# Mutating an antibody Fv against a SnoaL-like protein

The target was a SnoaL-like protein from Chloroflexota.

Target sequence: MHSSHDLIERFWQTMSERRFEDLAVFLHDDFTCEWPQTRERIRGKENYIAVNANYPGEWTITIHRILASENEAVTLCTMAFQGQQETAISFFELRDSLIVKEVDYWPEPYTAPDWRAQWVEIMK

Starting Fv, numbered sequentially along each chain: VH: QVQLVQSGAEVKKPGSSVKVSCKASGGDFDDLKYSWVRQAPGQGLEWMGGIYGFLDTANYAQKFQGRVTITADESSAYMELSSLRSEDTAVYYCATNEYKTTASGKEYWGQGTLVTVSS VL: DIQMTQSPSTLSASVGDRVTITCRASQNVVNFVAWYQQKPGKAPNLLIYKASNLQTGVPSRFSGSGSGTEFTLTISSLQPDDLATYYCQQRLPLKTFGQGTKVEVK

Every structure and effect described here rests on a computed prediction of the interface, not on a measurement.

## CDR-H2 and the light-chain loops

The first design carried VH Y52I in CDR-H2. The original tyrosine hydrogen-bonded to target R10 and rested against target V25 and F26. The predicted effect was strongly negative, so the starting Fv remained the reference, the best design so far and the base for the next mutation. With isoleucine, the Fv could not be placed reliably on the target. Isoleucine is hydrophobic but has neither the ring nor the hydroxyl, so it probably could not serve both the nonpolar patch and the arginine.

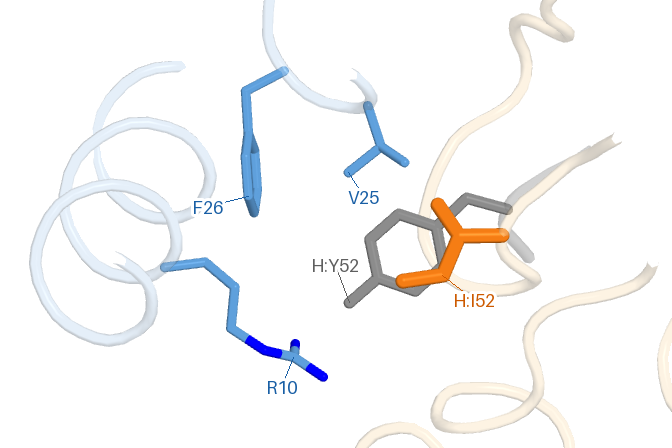
VH Y52I beside target R10, V25 and F26, with the old side chain in gray, the new one in orange and target residues in blue. The close-ups each come from a single predicted structure, whose polar contacts are dashed; only those that persist from model to model count as bonds in the text.

In CDR-L1, VL F32G removed a ring that lay against target E21, I49 and A53. This design scored far below the reference and gave no trustworthy binding geometry. The phenylalanine had spanned two helical stretches of the target, and glycine presumably left that space empty while making the loop more flexible.

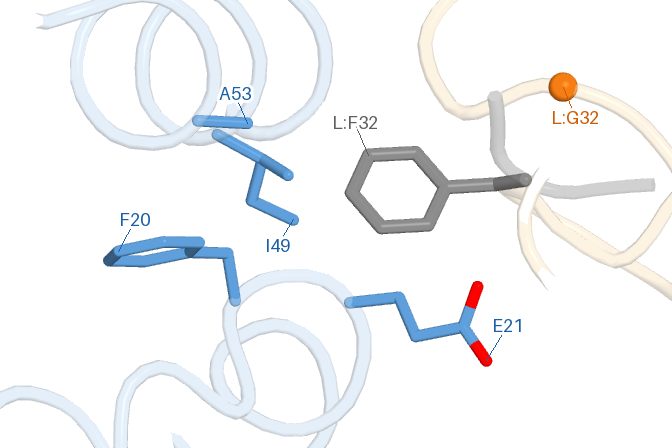
VL F32G with target F20, E21, I49 and A53.

VL L92F + P93S changed two neighbors in CDR-L3. The leucine had touched target E46 and I49, and the proline target A24, K45 and E46. The pair came out ahead in the prediction and became the reference. VL F92 kept the leucine's partners and also reached target A50, while VL S93 gave up target A24 and K45 but stayed against E46 and hydrogen-bonded to it. A broader nonpolar surface on the helix and a hydroxyl for the carboxylate are both plausible gains, but neither mutation was tested alone, so the credit cannot be divided.

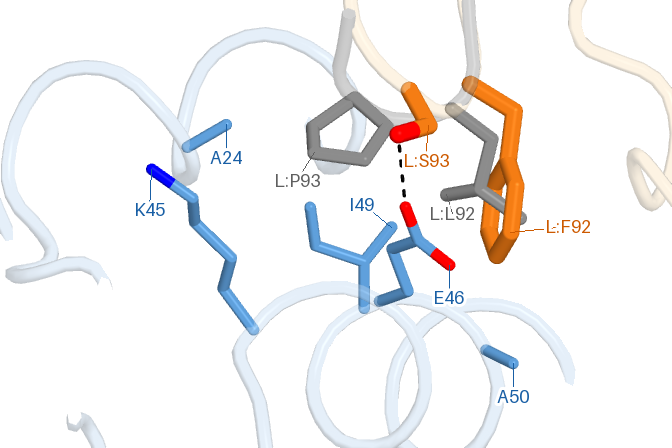
VL L92F + P93S with target A24, K45, E46, I49 and A50.

## Around the target's N-terminal helix

VH D56W put a large aromatic side chain at a CDR-H2 position where aspartate had only grazed target M1. The calculation disfavored it, and the aspartate stayed. The tryptophan found no consistent partner, and VH D30 lost its packing against target H2. The added bulk may have disturbed this edge of the interface without burying anything useful.

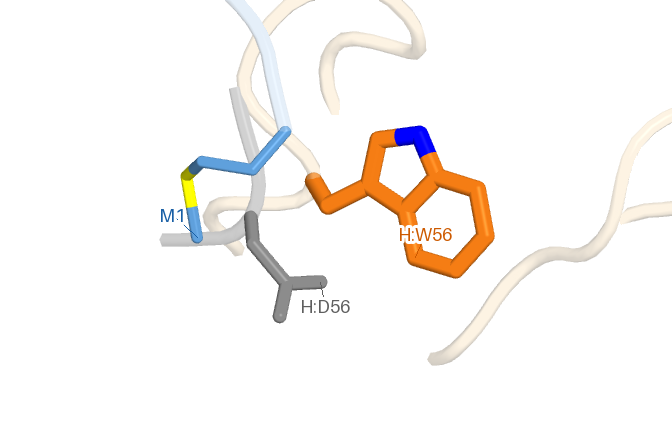
VH D56W near target M1.

In CDR-H1, VH D31E lengthened an acidic side chain that formed a salt bridge with target R10. The design scored about level with the reference and was not carried forward. Glutamate made the same salt bridge, which suggests that the two flexible side chains could absorb an extra methylene group with little gain or cost.

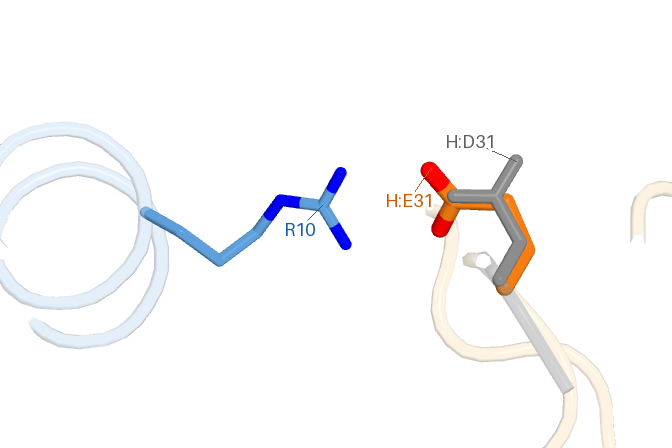
VH D31E with target R10.

VH Y52R returned to the tyrosine that linked target R10 with V25 and F26, this time substituting a long, charged residue. The modelled interface deteriorated sharply, and the tyrosine was retained. No dependable arrangement of the complex emerged, so there were no new contacts to inspect. Arginine would bring a positive charge close to target R10 and cover the hydrophobic pair poorly. Together with the isoleucine result, this suggests that neither hydrophobicity nor hydrogen bonding alone replaces the tyrosine.

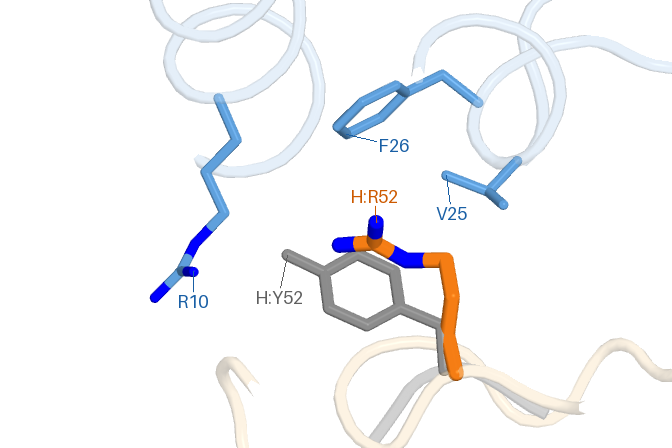
VH Y52R with target R10, V25 and F26.

## CDR-L1 and CDR-H3 near target E21 and D22

VL F32N placed a small polar amide where the phenyl ring had met target E21, I49 and A53. It fell far behind the reference, and the prediction could not settle on how the Fv sat. Asparagine probably offered too little nonpolar surface to the target's isoleucine and alanine, and an amide is costly to bury without hydrogen-bond partners.

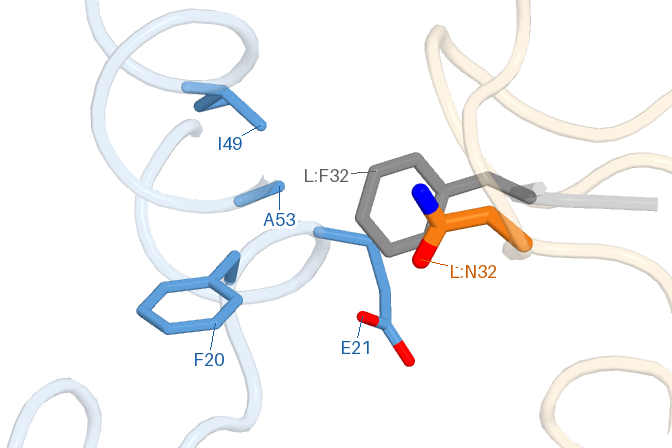
VL F32N with target F20, E21, I49 and A53.

VH Y99F took the hydroxyl off a CDR-H3 tyrosine. In the reference, that residue hydrogen-bonded to target T14, made a backbone hydrogen bond to target R19, and sat against T14, R19, D22 and F26 of the target. The predicted effect was positive, and the mutation joined VL L92F + P93S in the reference. Phenylalanine kept the packing and the backbone bond and added target V25. The hydrogen bond to T14 disappeared, as did the salt bridge between VH D31 and target R10. The ring may have settled better onto the hydrophobic patch without its hydroxyl, outweighing those polar losses.

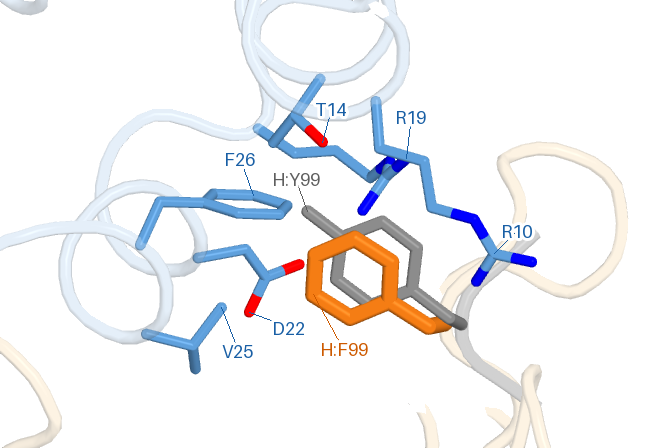
VH Y99F with target R10, T14, R19, D22, V25 and F26.

VH F99W then enlarged that ring, which now contacted target T14, R19, D22, V25 and F26. The design scored below the new reference and was dropped. Tryptophan held the backbone bond to target R19 but no longer packed against that residue, and VH L55 lost contact with target L7. The VH D31 salt bridge returned without making up the difference. The indole was probably too large to fit without shifting its neighbors.

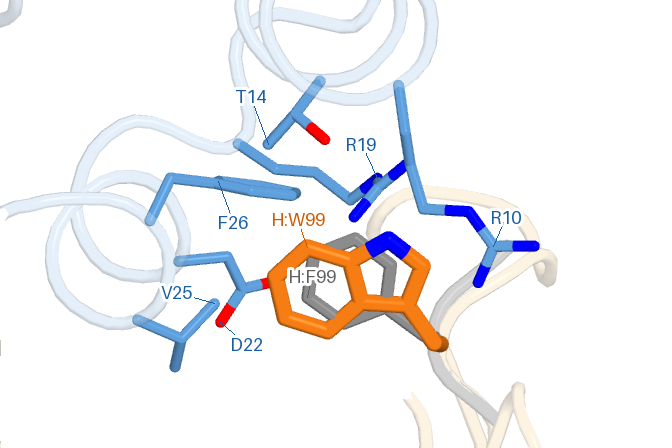
VH F99W with target R10, T14, R19, D22, V25 and F26.

## The two flanks of the interface

VH D30Q + VL S93L altered a polar contact on each chain. The aspartate had hydrogen-bonded to target H2 and, through its backbone, to target R10, while the serine had bonded to and packed against target E46. The calculation strongly disfavored the combination, and neither mutation was kept. VH Q30 retained the bond to H2 but lost the one to R10, and VL L93 touched E46 without a hydrogen bond. The VH D31 salt bridge reappeared here too. Either lost bond could have mattered, and leucine is a poor partner for a carboxylate, but the two effects cannot be separated.

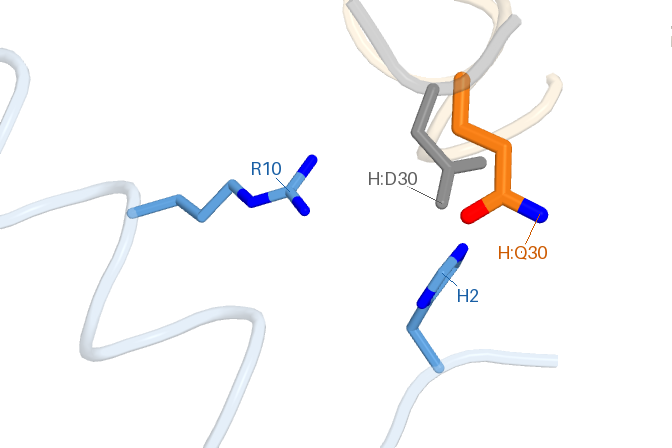
VH D30Q with target H2 and R10.

With VL F32L, the side chain facing target E21, I49 and A53 stayed hydrophobic but lost its ring. The design came out behind the reference, which kept its phenylalanine. Leucine reached only target E21, although VL V30 picked up target A53 and VL R91 came against E21. The penalty was milder than those for glycine and asparagine, suggesting that nonpolar bulk does part of the job while the ring's reach is needed to span the site.

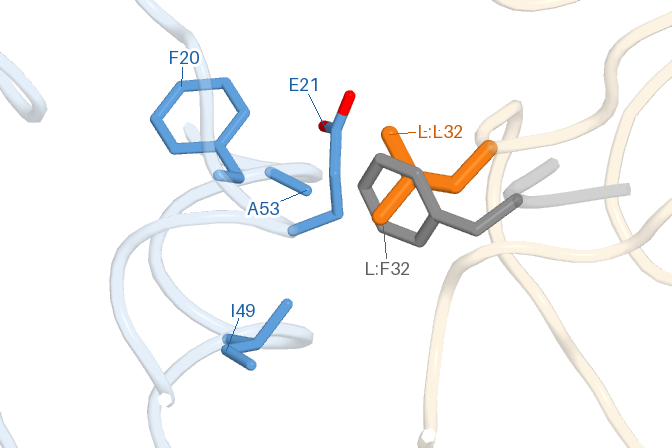
VL F32L with target F20, E21, I49 and A53.

VH F54L + F99V exchanged two rings for smaller aliphatic groups. VH F54 in CDR-H2 had nestled among target H2, D6, L7 and R10, and VH F99 had covered target T14, R19, D22, V25 and F26. The result lay far below the reference, with no reliable placement of the Fv. Packing was probably lost at both sites, though this design cannot show which mattered more.

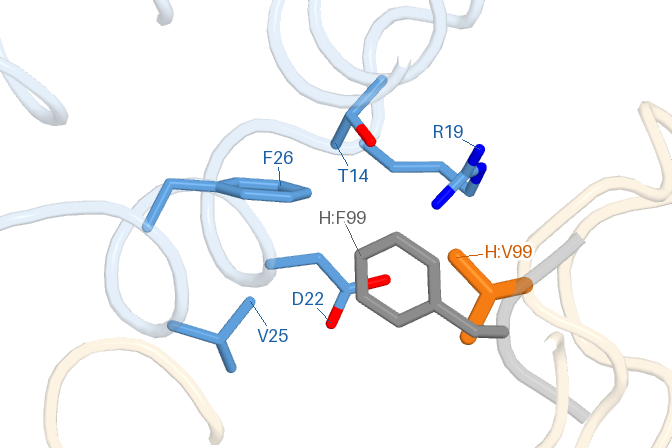
VH F99V with target T14, R19, D22, V25 and F26.

In CDR-L2, VL K50R replaced a lysine that only brushed target R18 and E21. The predicted effect was neutral, and the lysine stayed. Arginine did form a salt bridge with target E21, so the contacts alone do not explain the lack of gain. The cost of desolvating and ordering the charged groups may have cancelled the benefit.

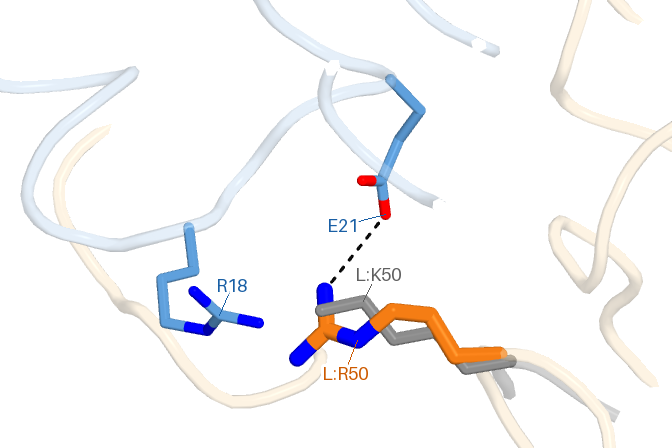
VL K50R with target R18 and E21.

## The heavy-chain H2 and H3 loops

VH F54V changed only the ring lying among target H2, D6, L7 and R10. The modelled interface deteriorated greatly, leaving the reference unchanged. Valine still touched target H2 and R10 and made a backbone hydrogen bond to H2, but it missed D6 and L7. VH D30 also lost its hydrogen bonds to target H2 and R10, although VH D31 regained its salt bridge. The ring apparently both covered the helix and helped keep CDR-H1 aligned with it.

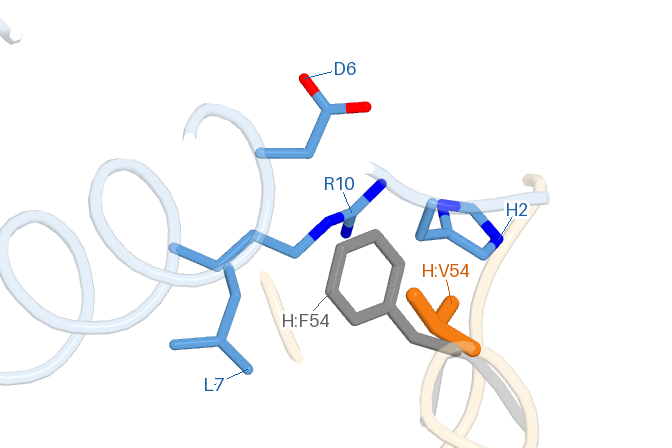
VH F54V with target H2, D6, L7 and R10.

VH F54S put a small polar residue in place of the same phenylalanine, against target H2, D6, L7 and R10. It too came out far behind and was discarded. The complex was too uncertain for contacts to be read. As with valine, the likely cause was the loss of a broad surface against the target's N-terminal helix.

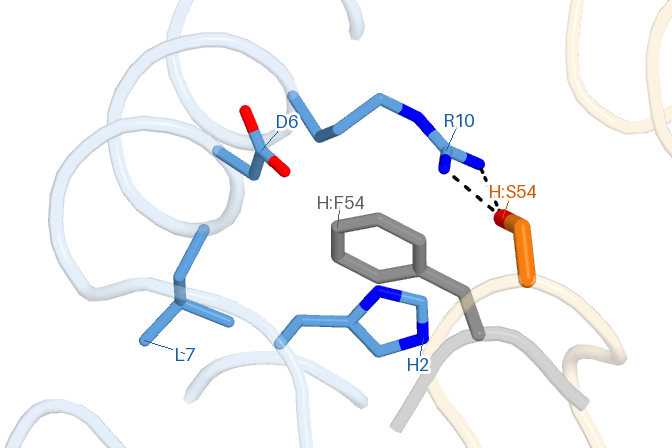
VH F54S with target H2, D6, L7 and R10.

VH N97R introduced a long, positive side chain at a CDR-H3 position where asparagine had no persistent contact with the target. The calculation favored it, and it became the reference. The arginine formed a salt bridge with target D22, which also paired with VH K33, while coming close to the like-charged target R19. Its length probably let it reach a carboxylate that asparagine could not, with that attraction outweighing the repulsion.

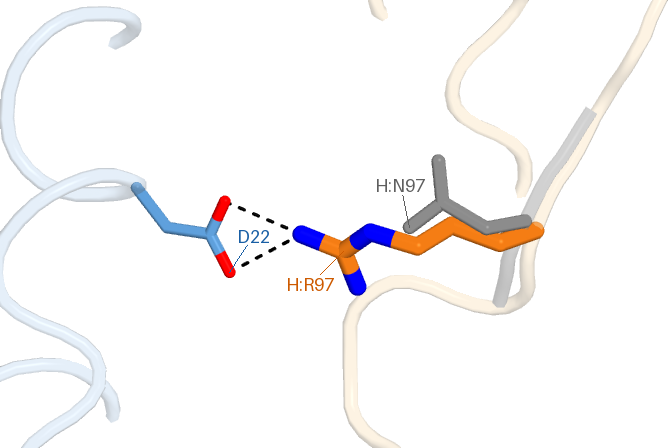
VH N97R with target D22.

## The whole interface

The best design overall carried VH N97R + Y99F and VL L92F + P93S. It scored far above the starting Fv, and its interface was predicted with moderate confidence.

Final sequence: VH: QVQLVQSGAEVKKPGSSVKVSCKASGGDFDDLKYSWVRQAPGQGLEWMGGIYGFLDTANYAQKFQGRVTITADESSAYMELSSLRSEDTAVYYCATREFKTTASGKEYWGQGTLVTVSS VL: DIQMTQSPSTLSASVGDRVTITCRASQNVVNFVAWYQQKPGKAPNLLIYKASNLQTGVPSRFSGSGSGTEFTLTISSLQPDDLATYYCQQRFSLKTFGQGTKVEVK

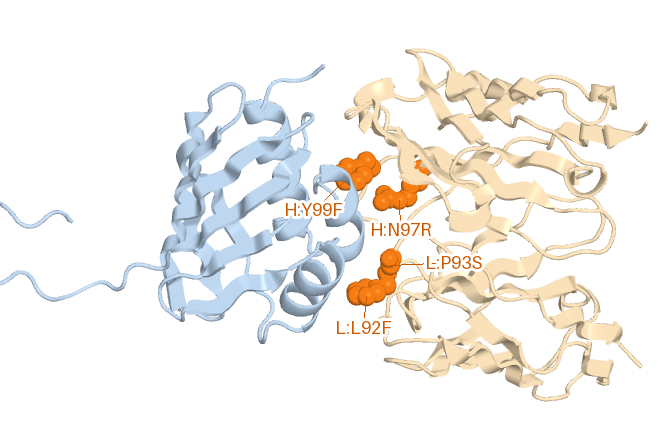
The whole final complex, with the target in pale blue, the binder in pale orange and side chains that differ from the start as orange spheres.

Against this target, the predictions favor aromatic side chains of suitable size laid across the helices. They prefer tyrosine at VH 52, where it meets both target R10 and the V25/F26 patch, and phenylalanine at VH 54 against the N-terminal helix and at VL 32 across target E21, I49 and A53. At VH 99, phenylalanine is favored over both tyrosine and tryptophan.

Around those rings, the predictions favor arginine at VH 97 facing target D22, and VL F92 with S93, as a pair, against target E46, I49 and A50. Keeping VH D30 and VL S93 looks prudent, though they were only replaced together. The changes to avoid are smaller or nonaromatic residues at VH 52, VH 54 and VL 32, and tryptophan at VH 56 or VH 99. A salt bridge alone is a poor guide to predicted binding: one to target D22 came with a gain, one to target E21 made no difference, and one to target R10 was lost in a design that improved.